# Shaping a minibinder against a pentapeptide repeat protein

The target is a pentapeptide repeat-containing protein from Cyanophyceae.

Target sequence: MKRNYFCLLLLLLTLASCGGQGSELEKSTARLKETKSCPGCEINEADLNGADLVSADLSSAKLNNTNLSSAKLNNANLSGTFLDSAKLDGADLSGANLSGAGLASANLTGANLTGANLSKAYLRGADLSGSILNNANLKDADLSEAKIEGAKLDGANLSGAIMPDGSVKK

Starting binder: MTEEDEEYLEALLTKIEIGVGYFDLLEKQGGGPTKTQKKDAKKTAKMIIKSAEQLEELLKKVNL

A model of the two together, with the target as the first chain:
Amino acid sequence: MKRNYFCLLLLLLTLASCGGQGSELEKSTARLKETKSCPGCEINEADLNGADLVSADLSSAKLNNTNLSSAKLNNANLSGTFLDSAKLDGADLSGANLSGAGLASANLTGANLTGANLSKAYLRGADLSGSILNNANLKDADLSEAKIEGAKLDGANLSGAIMPDGSVKK
Amino acid sequence: MTEEDEEYLEALLTKIEIGVGYFDLLEKQGGGPTKTQKKDAKKTAKMIIKSAEQLEELLKKVNL
């Protein structure tokens, strides 16, 4: 088990500076839409509403506060992505790989997550109300304080997950 | 230890492991945490601390 004290110091940091130039954000967003490949790219706060990102490679991308409402993300690679406070309401994430993703306070209301891999995802305070999580893998996910009212969980793997009430699923 | 005590121990260790993993994720992001990430990091730290305190209580109960 690696212990990294640098992580503990992050609690004291001020607001992250994501004030990259608007032209750089536009270039990365355009590249993503054209090629469906932008691993590790920095596109925080982008507007990707309704975007066609089927099977896109966004592994480890920085998408905090991004608008992905109603986006098509079927089978996309979102492993290790940073999606904190992202809008994903009504998005189609069926079969997507979200393993290890940061989704704190994300809006996933009504999202289709059928068969998605959410293992080890960080979903604290996320809104999953009315989402479809059938057959999703939520093993070891953190759902603390998440809203799951009306979510469909048939066949979902919740082993080791921290549930909304703070209990750990067997 | 009883089977129930073993399950509780495993749950406490799971919370600590998941919580520490969140800080590892934030380190990989770089550039410092967002406002949401700072809020969640504080809550995650509280969860780790509470779980460690509960672990200490369990160990006293079972004389370890």

Every structure and every effect on binding described here is computed, not measured.

## Helix 1 and its neighbours

What Q29V with G32L produces is much weaker predicted binding than the starting design, our first parent sequence. Valine keeps a backbone hydrogen bond to target Lys62 and contact with Phe82, but loses glutamine's packing against Lys62 and its hydrogen bond to target Asn64. The binder's loop position 32 has no lasting contact either way, though replacing a flexible glycine could also matter.

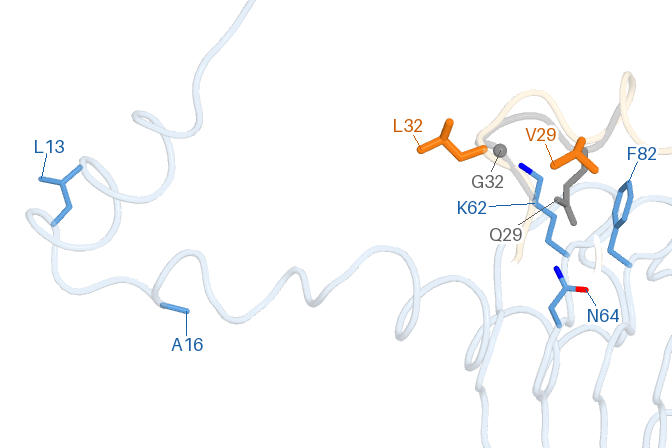
Q29V and G32L with target Lys62, Asn64 and Phe82, showing old side chains in gray, new ones in orange and target residues in blue. In every panel, a dashed line is a polar contact in that particular model; the text follows the consensus of the predictions, so the two can differ.

For K15Q, L25I and E27A, the prediction is greatly weakened binding, with no reliable placement on the target. In the parent sequence, Lys15 lies against target Ile162 and Val168 and hydrogen-bonds to the Gly166 backbone. Binder Leu25 meets target Phe82 and Tyr122, while position 27 has no regular partner, so the first two changes are the likelier causes.

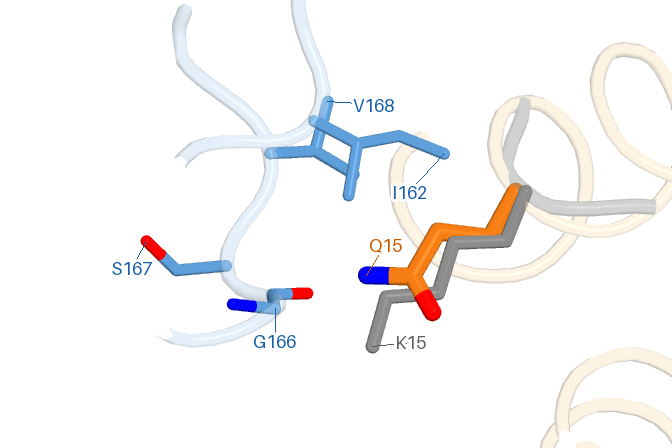
K15Q, laid onto the parent's pose, beside target Ile162, Gly166 and Val168.

The thing to know about G21I, L26F and T44W is that together they sharply weaken the predicted interaction and leave the docking uncertain. Originally, binder Gly21 bonds through its backbone to target Tyr122, position 44 grazes target Arg124, and position 26 makes no stable contact. Every replacement is bulkier, so crowding is plausible.

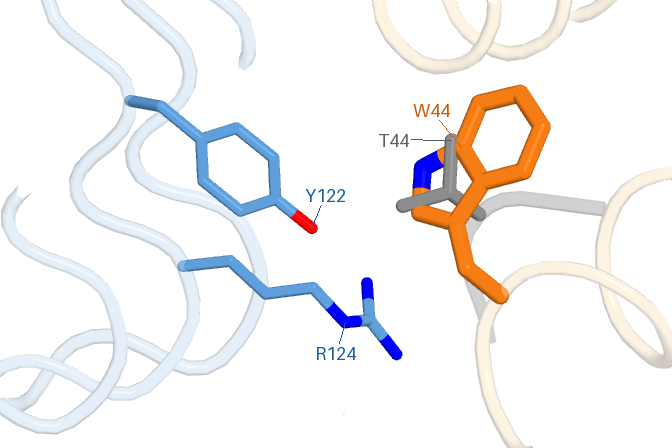
T44W near target Tyr122 and Arg124.

E7L, Q37A and A45S render the modelled binder less sticky. Position 7 loses its salt bridge to target Lys170, and position 37 its hydrogen bond to target Asp84, while position 45 stays out of the interface. Either polar loss could explain the decline.

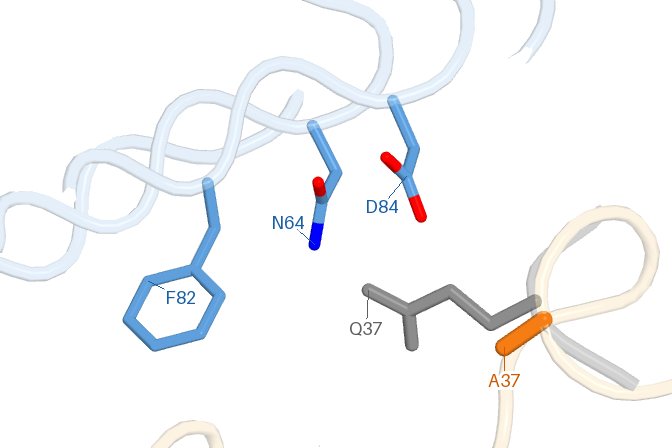
Q37A near target Asn64, Phe82 and Asp84.

## Around target Phe82 and Asp84

What Q29M produces is weaker predicted binding. Methionine preserves the contacts with target Lys62 and Phe82, but gives up the hydrogen bond to Asn64, apparently without compensation.

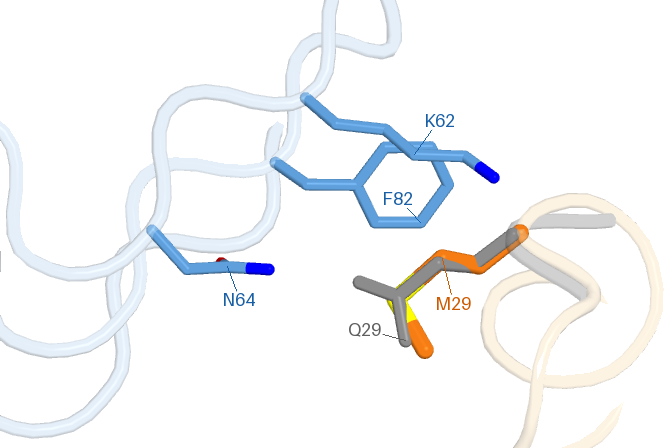
Q29M beside target Lys62, Asn64 and Phe82.

For Q29Y, computed binding improves, and this mutant becomes the parent sequence. Tyrosine also keeps target Lys62 and Phe82 and lacks the Asn64 bond here, so its advantage may be a broad ring that fits this surface better. Elsewhere, binder Ile18 gains a backbone hydrogen bond to target Tyr122, while binder Thr36 and Gln37 lose their bonds to target Ser85 and Asp84.

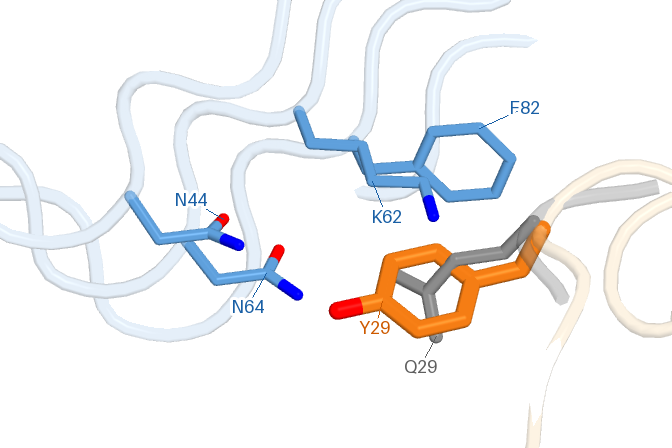
Q29Y among target Asn44, Lys62, Asn64 and Phe82.

The thing to know about Q37I is that it greatly weakens the predicted interaction. The parent's Gln37 now only brushes target Asn64, Phe82 and Asp84, whereas isoleucine presses against Asp84. Covering a carboxylate with a nonpolar group may be costly, and binder Ile18 also loses its new backbone bond.

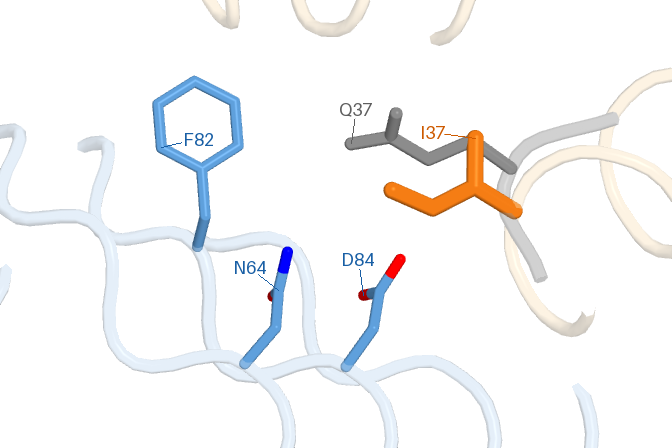
Q37I beside target Asn64, Phe82 and Asp84.

Y29F with D40E leaves the modelled binder about as sticky as before, and neither is kept. Phenylalanine reproduces tyrosine's contacts, suggesting that the ring matters more than the hydroxyl. Binder Glu40 adds a salt bridge to target Arg124 and contact with Ala104 for no net benefit, although the two changes could be offsetting each other.

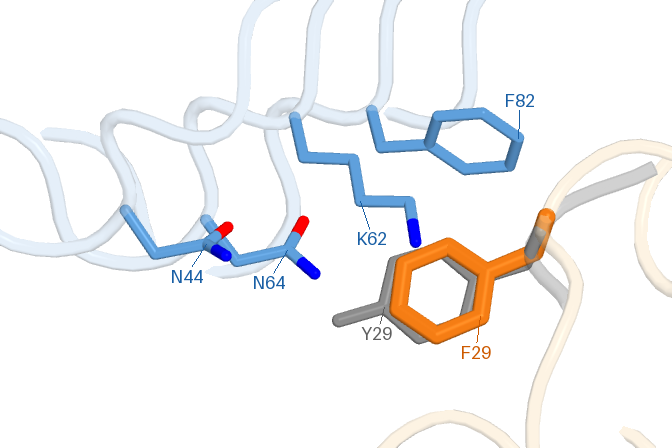
Y29F among target Asn44, Lys62, Asn64 and Phe82.

What Q37N produces is far weaker predicted binding. The shorter amide still skims target Asn64 and Asp84 but no longer reaches Phe82. Binder Thr14 loses contact with target Gly160, and binder Ile18 its bond to target Tyr122. These modest shifts do not explain so large a drop.

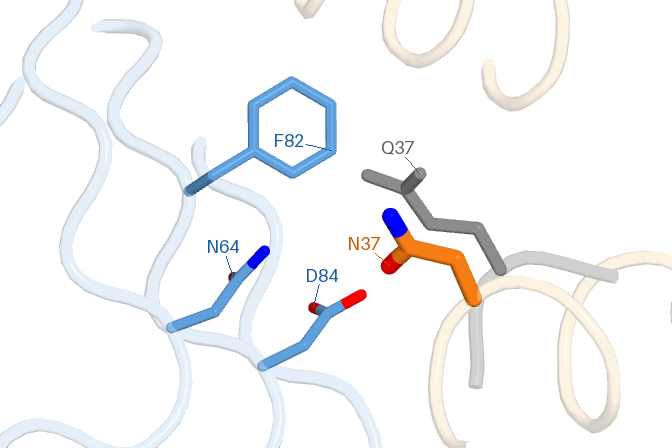
Q37N near target Asn64, Phe82 and Asp84.

## Around target Arg124 and Ile162

For A11S with D40A, predicted binding improves, and both changes join the parent sequence. Serine rests against target Val168 as alanine did, while position 40 withdraws to light contact with target Ala104 and Arg124. Binder Tyr29 and Thr36 gain hydrogen bonds to target Asn64 and Ser85, respectively. Removing an interface carboxylate that formed no salt bridge may help, but neither change is tested alone.

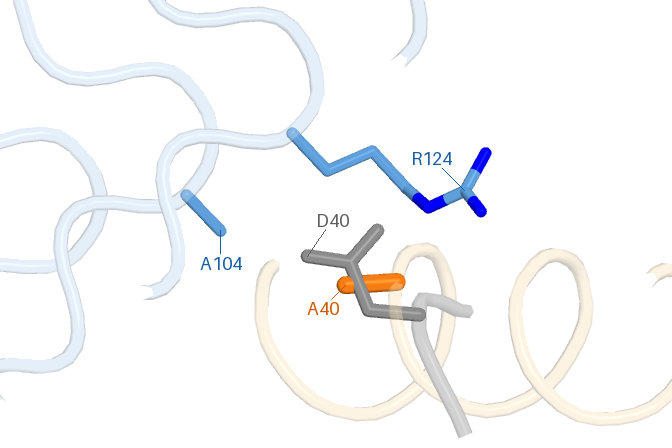
D40A beside target Ala104 and Arg124.

The thing to know about K15Q, Q37F and T44S is that they severely weaken the computed interaction, leaving no dependable bound structure. They replace the lysine that lies across target Ile162 and Val168, the glutamine that in this parent again bonds to target Asp84, and a threonine grazing target Arg124. The first two are the stronger suspects.

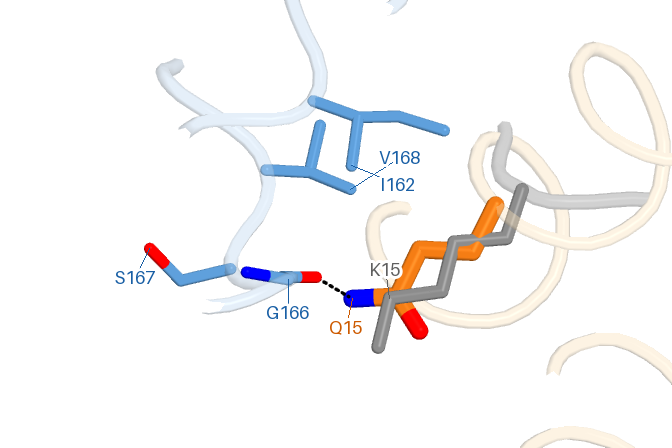
K15Q near target Ile162, Gly166 and Val168.

M47P renders the binder much less sticky in the prediction. Methionine's hydrophobic contact with target Ile162 disappears, and proline only skims target Arg124. Lacking a backbone NH, proline probably also distorts the middle of helix 2.

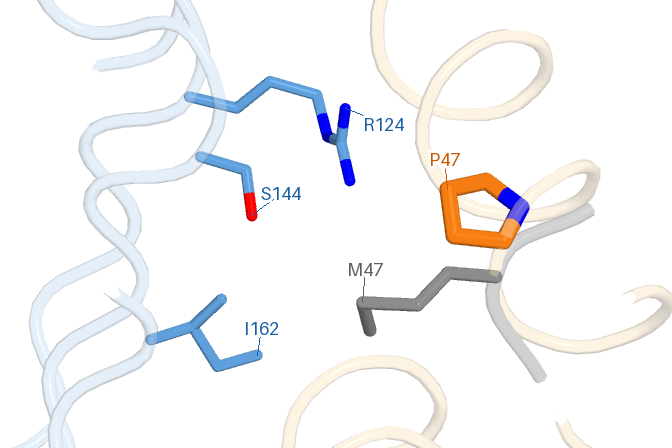
M47P with target Arg124, Ser144 and Ile162.

What A40L with K43M produces is weaker expected binding. Leucine makes fuller contact with target Ala104 and Arg124, but methionine, while still touching Arg124, forfeits lysine's salt bridge to target Glu145. The lost charge pair may outweigh the added packing.

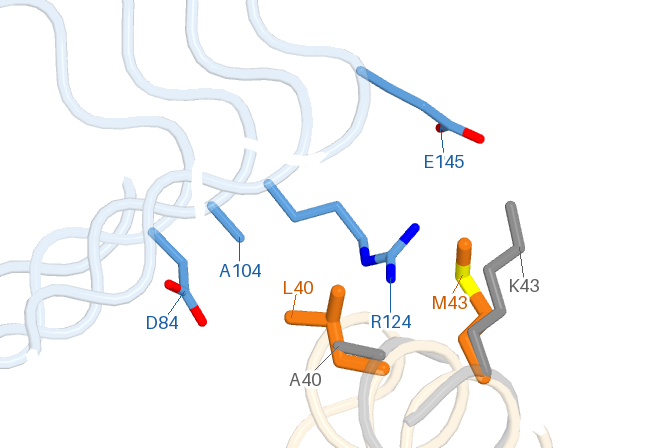
K43M and A40L near target Ala104, Arg124 and Glu145, with the old binder laid onto the new pose.

## Polar groups along the target's repeats

For T14Q, L25K and K35P, computed binding improves, and all three are carried forward. Binder Gln14 keeps the contact with target Val168 and adds hydrogen bonds to target Asp140 and the Gly160 backbone. Binder Lys25 lies against target Phe82 and Tyr122 as leucine did, and also bonds to the backbone of target Gly80, Thr81 and Gly100. Position 35 makes no lasting contact and sits at the start of helix 2, where proline is generally tolerated.

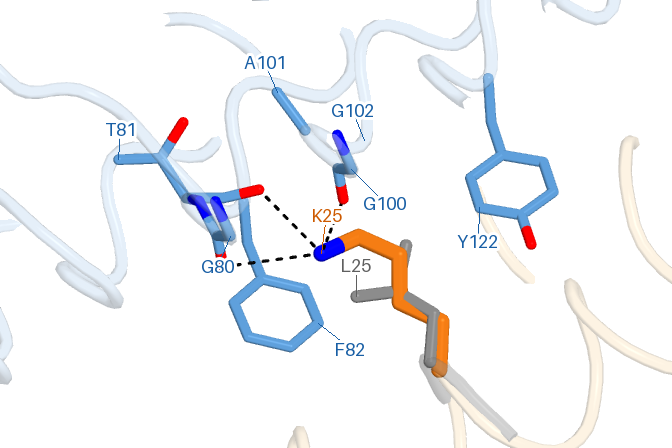
L25K among target Gly80, Thr81, Phe82, Gly100 and Tyr122.

The thing to know about Q37D is that it strongly weakens the predicted interaction. Glutamine's hydrogen bond to target Asp84 gives way to a negative charge beside that carboxylate, making repulsion the likely cause. Binder Tyr29 also loses its bond to target Asn64.

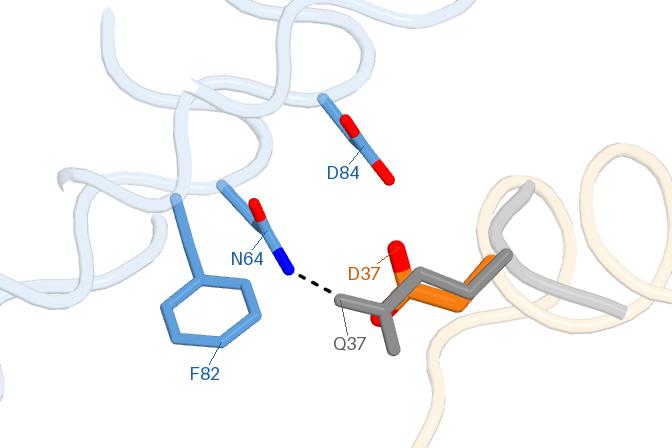
Q37D beside target Asn64, Phe82 and Asp84.

K25L renders the modelled binder neither noticeably more nor less sticky, so the parent sequence keeps lysine. Leucine loses the bonds to the target backbone but retains contact with target Phe82 and Tyr122. Those bonds may only repay the cost of taking lysine out of water. The earlier gain therefore probably comes from T14Q, K35P or both.

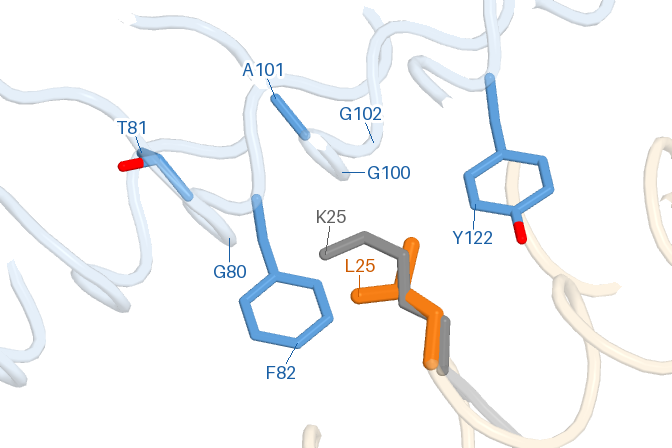
K25L among target Gly80, Thr81, Phe82, Gly100 and Tyr122.

What S11K, K15H and Y29F produce is much weaker predicted binding, without a trustworthy docking arrangement. Lysine may crowd target Val168 where serine fitted, and histidine may not reach the target's Gly166 backbone. Phenylalanine lacks the hydroxyl with which the parent's Tyr29 now bonds to target Asn44 and Asn64. These effects cannot be separated.

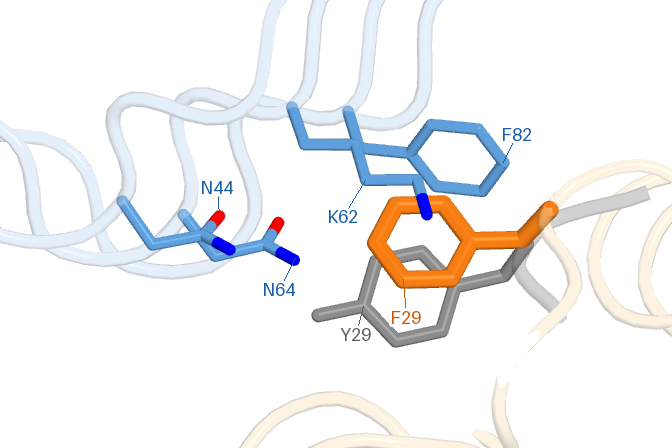
Y29F near target Asn44, Lys62, Asn64 and Phe82.

## The whole interface

The best design carries A11S, T14Q, L25K, Q29Y, K35P and D40A. It is predicted to bind far better than the start, with a confidently modelled interface.

Final binder: MTEEDEEYLESLLQKIEIGVGYFDKLEKYGGGPTPTQKKAAKKTAKMIIKSAEQLEELLKKVNL

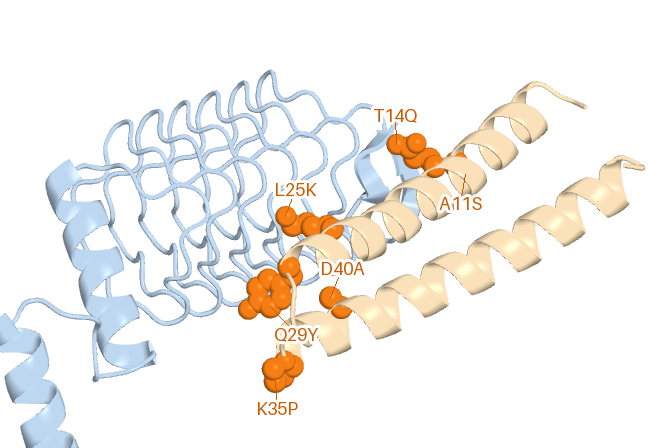
The final complex, with the target pale blue, the binder pale orange and the side chains that differ from the start as orange spheres.

On binder helix 1, the predictions favor an aromatic ring at 29 against target Lys62 and Phe82, and lysine or leucine at 25 over target Phe82 and Tyr122. Binder Ser11, Gln14, Lys15 and Ile18 cover the target's Ile162 and Val168 patch, with the glutamine and lysine adding hydrogen bonds. Binder Gly21 and Tyr22 meet target Tyr122, and binder Glu7 pairs with target Lys170.

On helix 2, they favor glutamine at 37 beside target Asp84 and methionine at 47 against target Ile162. Alanine at 40 and lysine at 43, paired with target Glu145, also look preferable, though that evidence comes from combined changes.

The clearest things to avoid in the binder are isoleucine, asparagine or aspartate at 37, methionine at 29, and proline at 47. Replacing Lys15 or adding bulk at 21 and 44 also looks risky, since every mutant carrying those changes, always alongside others, loses a reliable predicted placement on the target.